An arginine on one helix of the target, a coil-containing protein, sits in the middle of the site, within reach of both chains of an antibody Fv. Around it lie small and greasy side chains, bordered by charged ones. Every structure and outcome here is predicted, and none is measured.

Target: MKLNDILNKDDRALFGVCSRVYGADFAAIKKEALQAAADAARSAPEVKKVNLARRAINIVLIEALKRRGVNSWRECLEK

Starting Fv: VH: QVQLQQSGAEVKKPGSSVKVSCKASGGTFRNSVISWVRQAPGQGLEWMGGIDPYFDFDNYAQKFQGRVTITADESTSTAYMELSSLRSEDTAVYYCAQGEFGRLSLEYWGKGTLVTVSS VL: SYVLTQPPSASGTPGQRVAISCSGSNSNSKYISLHWYQQLPGAAPKLLIYSDNKRASGVPDRFSGSNSGTSASLAISRLQSEDEADYYCAATHLIALYMVFGGGTKVTVL

Co-folded model of the target and the binder:
């Protein structure tokens, strides 16, 4: 719903990396990330909802990548 | 090798405010979380709050909610902590500390800024 | 809301092992991590152990950490006089950007 409206180019690239690393298992990771974003948005002040939701998505995906041995994700993102 | 340079010691009167700066060098400021931690004389460490500049998100310990404001300026790689309505029990050394975005462990510490609140 | 409890002091003789407990209301959340800091007299704190049991860069292997879920522990083996310091546990929530310190333990080397 608001995912496409709040994600920037780097966020979408991170989704892509995580999707490739997890393959068929990515659906569960994506669900976790979206749930974390929804929970973050509910808990944050209105002006910070997007910022915390984006932070929650990024952290879930980064932690998922670390579980598969990918630790240099931010240095690998191109701008 | 991140280095954190804090502003100098301050003497303040009760009821006033203080703003302490923390300039980072040698790392990627945008990829870090900056925390503020204080220590009153002879006391333990107390987390006040922190900021994630990349996401422009800040959060605070409940004890300081409403009195503390933490900001960051990415263009100067500098974080700030402002504490208002100062009381004598706010006399402490105030540290800034930096951790990586995906890890909230505070790997780098400033030398601290002594703030003395006296009448 | 978190309160982390540490003993106020601990002691040992050179060459011995000292362990420091850190207990509190732990969450089973995978976004909560526990860390240990050393503070030498007159100095800023220094990260020793992060994520329960990982040593920070340059920390000797005689420092080790563990976490059973209800209690965490920092162990100092082969105690040396330079280990005389204050030691703090800290809990962090990765997503919420929140941290709490334990009350600290003063380690004395006899």
């Amino acid at each position: 719903m608001k995912l496409n409206d709040i994600l920037n180019k780097d966020d979408r690239a991170l989704f892509g990396v995580c999707s490739r690393v997890y393959g068929a298992d990515f659906a569960a990771i994506k669900k976790e990330a979206l749930q974390a974003a929804a929970d973050a948005a509910r808990s944050a002040p209105e002006v910070k909802k997007v910022n915390l939701a984006r932070r929650a998505i990024n952290i879930v995906l980064i932690e998922a990548l670390k579980r598969r041995g990918v630790n240099s994700w931010r240095e690998c993102l191109e701008k | 090798q991140v280095q954190l340079q804090q502003s100098g010691a301050e003497v303040k009167k009760p009821g006033s405010s203080v703003k302490v700066s923390c300039k980072a060098s040698g790392g990627t400021f945008r990829n870090s979380v900056i925390s503020w931690v204080r220590q009153a004389p002879g006391q333990g460490l107390e987390w006040m709050g922190g900021i994630d500049p990349y996401f422009d998100f800040d959060n605070y310990a409940q004890k300081f909610q409403g009195r503390v404001t933490i900001t960051a300026d990415e263009s100067t790689s500098t974080a700030y902590m402002e504490l208002s309505s100062l009381r004598s029990e706010d006399t402490a050394v105030y540290y800034c500390a930096q951790g990586e975005f995906g890890r909230l462990s505070l790997e780098y510490w400033g030398k601290g800024t002594l703030v003395t609140v006296s009448s | 809301s978190y309160v982390l409890t540490q003993p106020p002091s601990a002691s040992g003789t050179p060459g011995q092992r000292v362990a420091i407990s850190c207990s509190g209301s732990n969450s089973n959340s995978k976004y909560i991590s526990l860390h240990w800091y050393q503070q030498l007299p007159g100095a800023a704190p220094k990260l020793l152990i992060y994520s329960d049991n990982k040593r920070a860069s340059g920390v000797p292997d005689r420092f080790s950490g563990s976490n059973s879920g209800t209690s965490a522990s920092l162990a100092i083996s082969r105690l040396q006089s330079e280990d005389e310091a204050d030691y703090y546990c800290a809990a962090t929530h990765l997503i919420a950007l929140y941290m709490v310190f334990g009350g600290g333990t003063k380690v004395t080397v006899l």

Numbering runs sequentially along each chain. Binder residues are marked heavy or light, and unmarked ones, such as that arginine, R55, are the target's. Each mutant is built on and compared with the best design so far, the incumbent.

The first mutant combines heavy F55L and light L94Y. Heavy F55, in CDR-H2, lies against R54, R55 and N58, with a backbone hydrogen bond to N51. Light L94, in CDR-L3, rests on I59 and E63, with a backbone bond to R55. On predicted binding, the incumbent has a large advantage. The mutant has no reliable pose, so neither swap can be singled out.

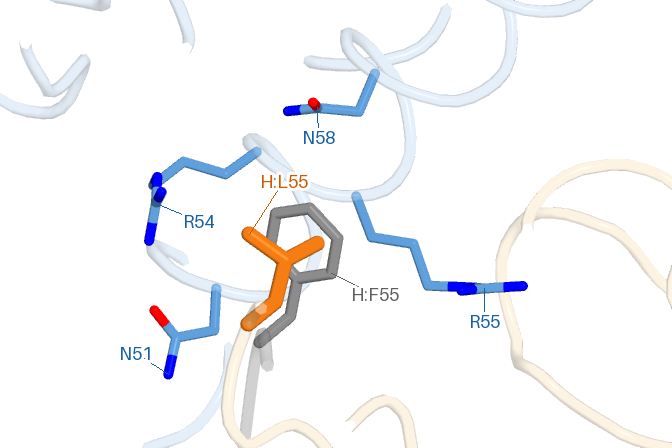
Heavy F55L by target N51, R54, R55 and N58, with the old side chain gray, the new one orange and target residues blue. Only one of the repeated predictions is pictured each time, with dashes for its possible hydrogen bonds; only those that persist from model to model count as bonds in the text.

Next, heavy F55L alone replaces the ring lying on R54, R55 and N58. With this swap, the complex is predicted to form less readily. Leucine keeps N51 and both arginines but loses N58, and heavy D52 stops packing against R55. A flat ring probably covers this surface better. The milder loss suggests that light L94Y added to the earlier damage.

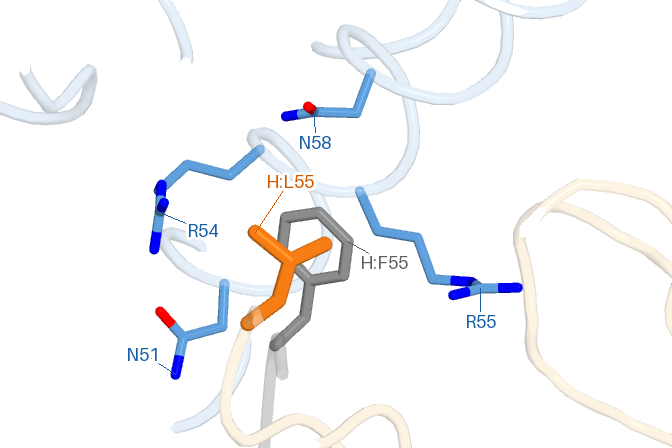
Heavy F55L by target N51, R54, R55 and N58.

Heavy F57Y adds a hydroxyl to a CDR-H2 ring resting on K48 and L52. This mutant is predicted to associate more readily, and it becomes the incumbent. Tyrosine touches the same residues, so the contacts leave the gain unexplained, though a polar tip may suit a spot beside a lysine.

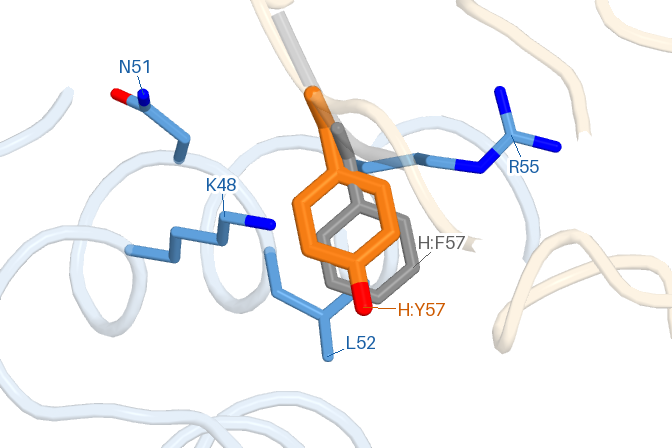
Heavy F57Y by target K48, N51, L52 and R55.

Heavy N31R lengthens a CDR-H1 residue that has no lasting contact in the incumbent. It likely wins on predicted binding and is carried forward. The arginine hydrogen-bonds to the backbone of R74, heavy Y54 and heavy F101 settle on L77, and heavy E100 forms a salt bridge with K66. The extra reach seems to help engage the target's C-terminal end.

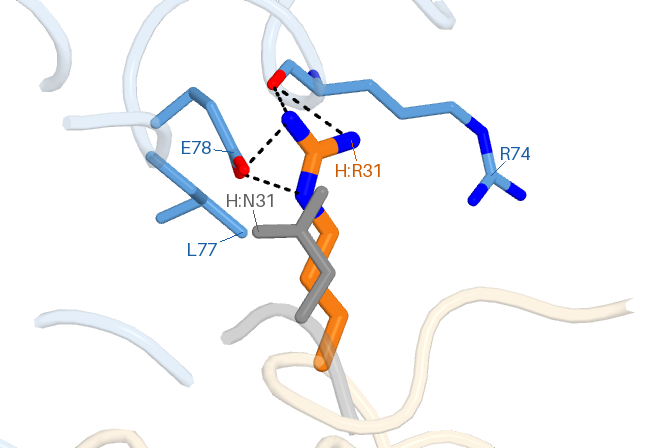
Heavy N31R by target R74, L77 and E78.

Light L94I reshapes a leucine that now touches E63 and bonds to R55 through its backbone. With isoleucine, the complex is expected to be less stable. The backbone bond survives, but the side chain packs on I59 instead, heavy R31 loses its bond to R74, and the K66 salt bridge goes. Branching nearer the backbone may nudge the whole Fv.

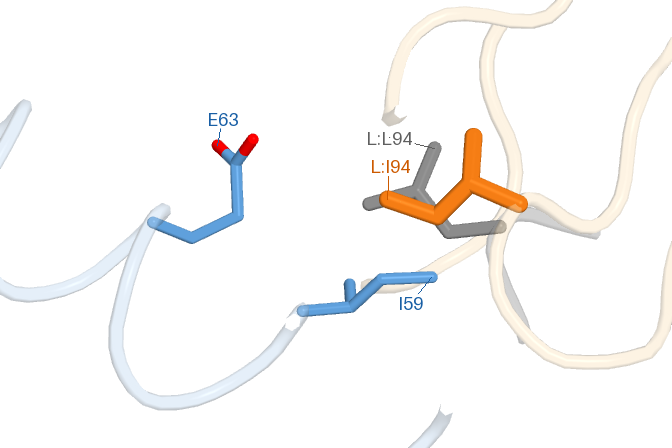
Light L94I by target I59 and E63.

Heavy D58L removes the CDR-H2 acid that forms a salt bridge with K48. In the predicted comparison, the advantage goes to the incumbent. Leucine finds no steady partner, and the bonds from heavy D56 to N51 and from heavy R31 to R74 disappear. A greasy side chain is probably a poor substitute for a charge beside this lysine.

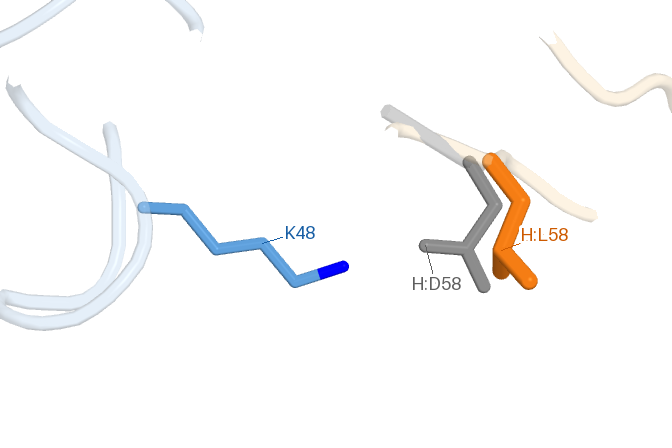
Heavy D58L by target K48.

Another mutant pairs heavy F55L with light Y31E. Heavy F55 still covers R54, R55 and N58, while light Y31, in CDR-L1, packs against A36 and V60 and hydrogen-bonds to E32. This complex is predicted to form far less readily, and no trustworthy pose emerges. Losing a second ring and putting an acid near E32 plausibly compounds the cost of heavy F55L, but light Y31E is not tested alone.

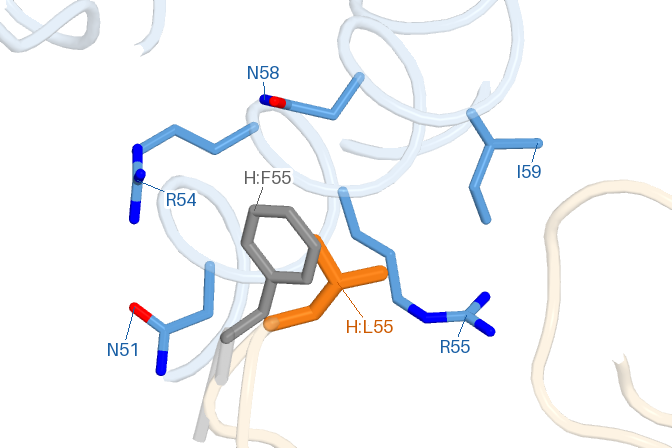
Heavy F55L, with the mutant overlaid on the earlier design's pose, by target N51, R54, R55, N58 and I59.

Heavy Y54R puts a positive charge in place of a CDR-H2 ring that leans on L77. The mutant is modelled as associating less readily. Arginine keeps L77 and adds a salt bridge with D11 and a hydrogen bond to N58, but it also approaches the target's R54. That repulsion, with the loss of the links to R74 and K66, may outweigh the new contacts.

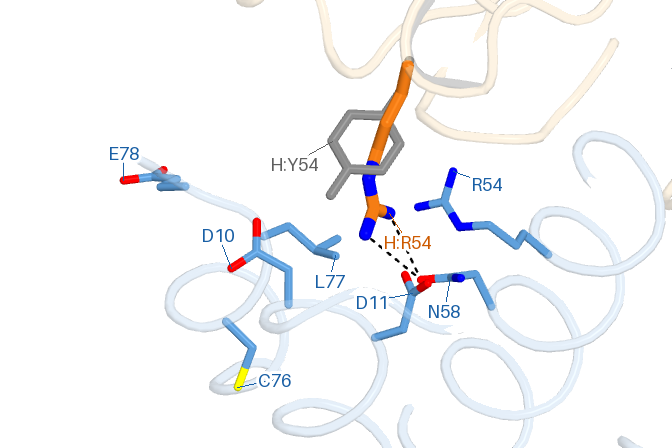
Heavy Y54R by target D10, D11, R54, N58 and L77.

Heavy F101M swaps the CDR-H3 ring nestled against I62, W73 and L77. Against the incumbent, it likely loses on predicted binding. Methionine only grazes R55, I59 and I62, and heavy R31 lets go of R74. This hydrophobic patch seems to need a broad, rigid ring more than a flexible chain.

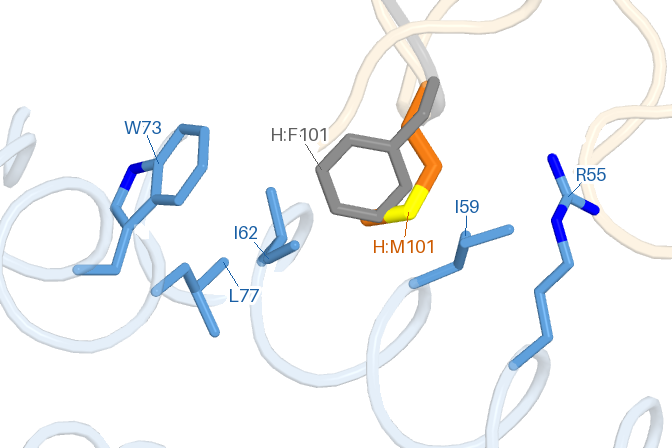
Heavy F101M by target R55, I59, I62, W73 and L77.

Heavy D52N neutralizes the CDR-H2 aspartate that forms a salt bridge with R55. The resulting complex is expected to be much less stable. Asparagine still hydrogen-bonds to R55, but the contacts from heavy R31 to R74, heavy Y54 to L77 and heavy E100 to K66 are lost. Since the shape hardly changes, the charge is probably what matters.

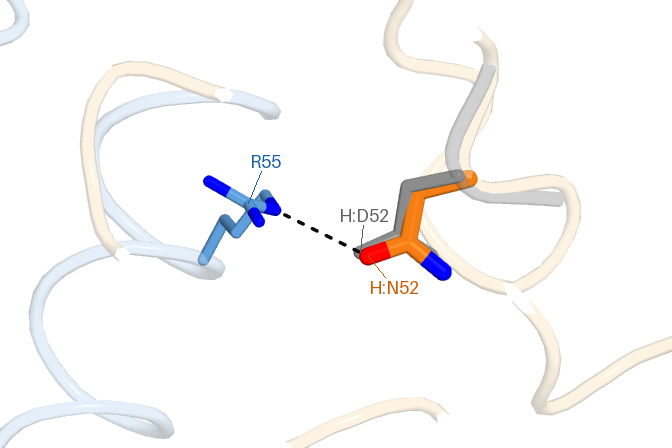
Heavy D52N by target R55.

Heavy R31Y and light I95F come together. Heavy R31 bonds to the backbone of R74, while light I95, in CDR-L3, touches A56 and makes a backbone bond to R55. The predicted advantage goes to the mutant, which takes over as incumbent with both swaps. Heavy Y31 packs against L77 and hydrogen-bonds to the backbone of E78. Light F95 keeps the old contacts and spreads over A36, D39, A40 and L52, while light Y31 moves from E32 and V60 to D39. The small alanines appear to leave room for a ring, though either swap could account for the gain.

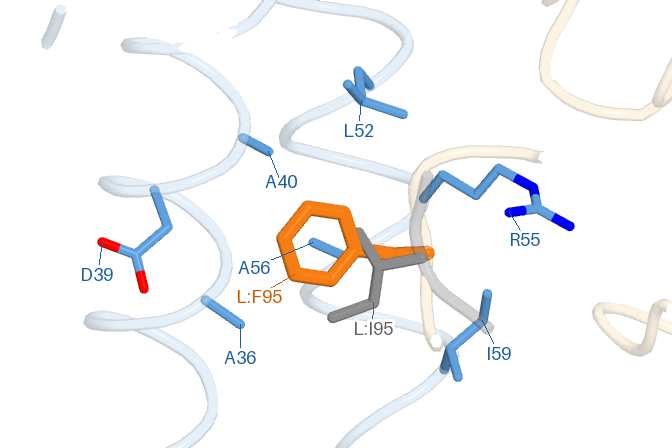
Light I95F by target A36, D39, A40, L52, R55 and A56.

Heavy Y31F with light K30L removes two polar groups. Heavy Y31 holds L77 and the E78 backbone, and light K30, in CDR-L1, now forms a salt bridge with D39. With both swaps, the complex is predicted to form much less readily. Heavy F31 touches L77 and E78 without the hydrogen bond, light L30 makes no lasting contact, and heavy R30 and heavy Y54 both release E78. Polar anchors on both flanks are gone, and their shares of the loss cannot be separated.

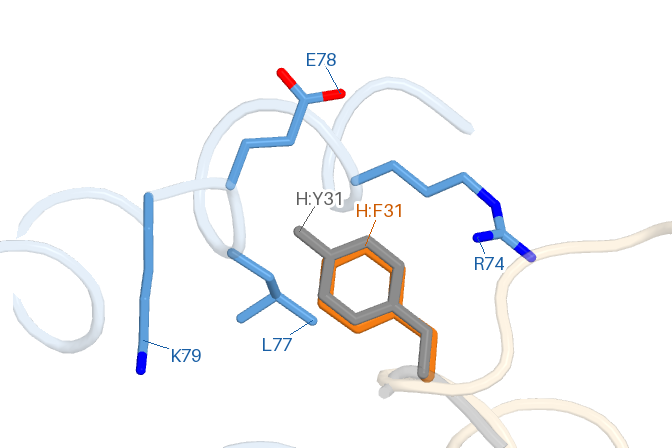
Heavy Y31F by target R74, L77, E78 and K79.

Heavy D58Y replaces an aspartate that by now only brushes K48. This mutant is predicted to associate far less readily. Tyrosine packs against K48 and bonds to it through the backbone, yet across the site heavy R30 and heavy Y54 lose E78. The bulk may tilt the Fv. As leucine also loses here, the position seems to prefer a small acid, even when its contact is faint.

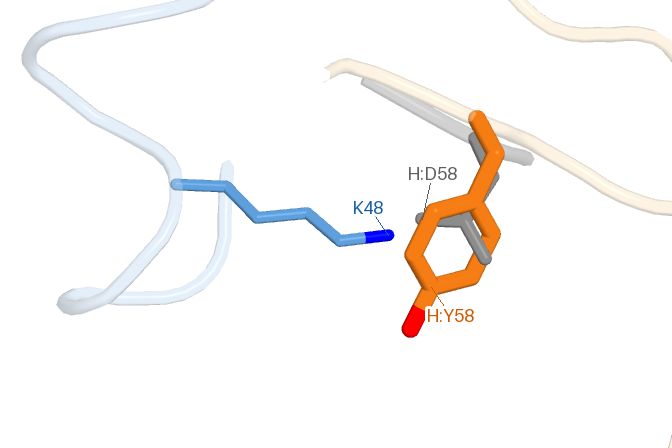
Heavy D58Y by target K48.

Heavy Y57F takes the hydroxyl back off the ring on K48 and L52. Against the incumbent, it likely loses by a wide margin on predicted binding. Phenylalanine touches the same residues, but the backbone bonds from heavy D56 to N51 and from heavy G102 to R55 vanish. The hydroxyl may steady the pose indirectly, although no contact of its own shows how.

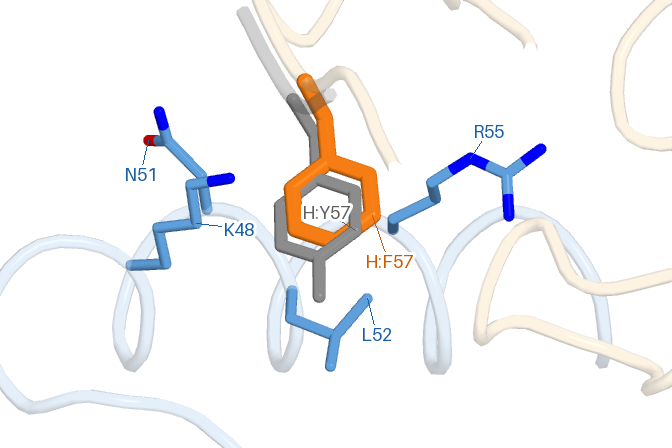
Heavy Y57F by target K48, N51, L52 and R55.

Heavy R30Y is combined with heavy Y57V. Heavy R30, in CDR-H1, forms a salt bridge with E78, and heavy Y57 rests on K48 and L52. The complex is expected to be far less stable. Heavy Y30 packs against W73 and R74 and hydrogen-bonds to the latter, while heavy V57 reaches only L52. Heavy Y31 loses L77 and E78, and heavy Y54 loses L77. Both the missing charge and the missing ring could contribute.

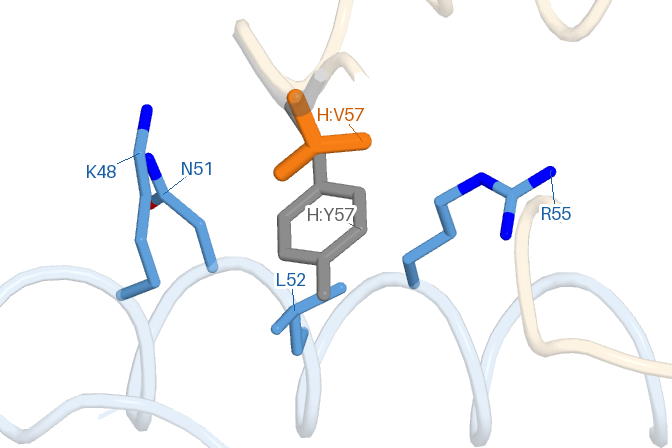
Heavy Y57V by target K48, N51, L52 and R55.

The best design carries heavy N31Y, heavy F57Y and light I95F. It is predicted to bind far better than the start, with a confidently modelled interface.

Final Fv: VH: QVQLQQSGAEVKKPGSSVKVSCKASGGTFRYSVISWVRQAPGQGLEWMGGIDPYFDYDNYAQKFQGRVTITADESTSTAYMELSSLRSEDTAVYYCAQGEFGRLSLEYWGKGTLVTVSS VL: SYVLTQPPSASGTPGQRVAISCSGSNSNSKYISLHWYQQLPGAAPKLLIYSDNKRASGVPDRFSGSNSGTSASLAISRLQSEDEADYYCAATHLFALYMVFGGGTKVTVL

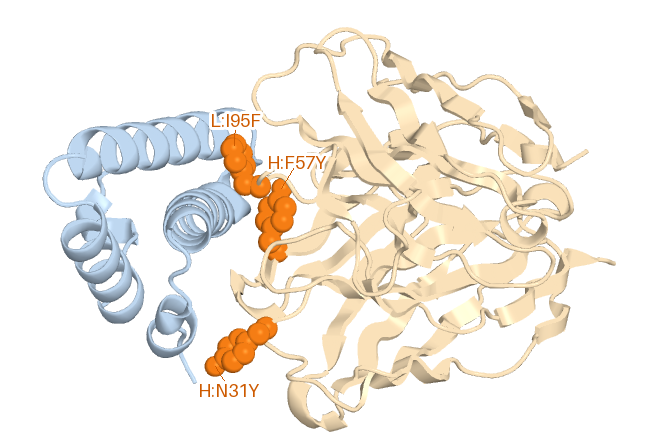
The whole final complex, with the target pale blue, the binder pale orange and the side chains that differ from the start as orange spheres.

For this target, the predictions favor surrounding R55 with an acid at heavy 52, a phenylalanine at heavy 55 and backbone bonds from the CDR3 loops. They favor phenylalanine at heavy 101 for I62, W73 and L77, tyrosine at heavy 57 for K48 and L52, tyrosine at heavy 54 for L77 and E78, aspartate at heavy 58 and leucine at light 94.

On evidence from paired swaps only, they also favor a ring at light 95 over the alanines, tyrosines at position 31 of both chains, and positive charges at heavy 30 and light 30 facing E78 and D39.

They argue against neutralizing the CDR-H2 acids, trading interface rings for aliphatic chains, removing the hydroxyl at heavy 57 or placing a positive charge near the target's R54. New local contacts are a poor guide when a swap also loosens the modelled hold on the target's C-terminal end.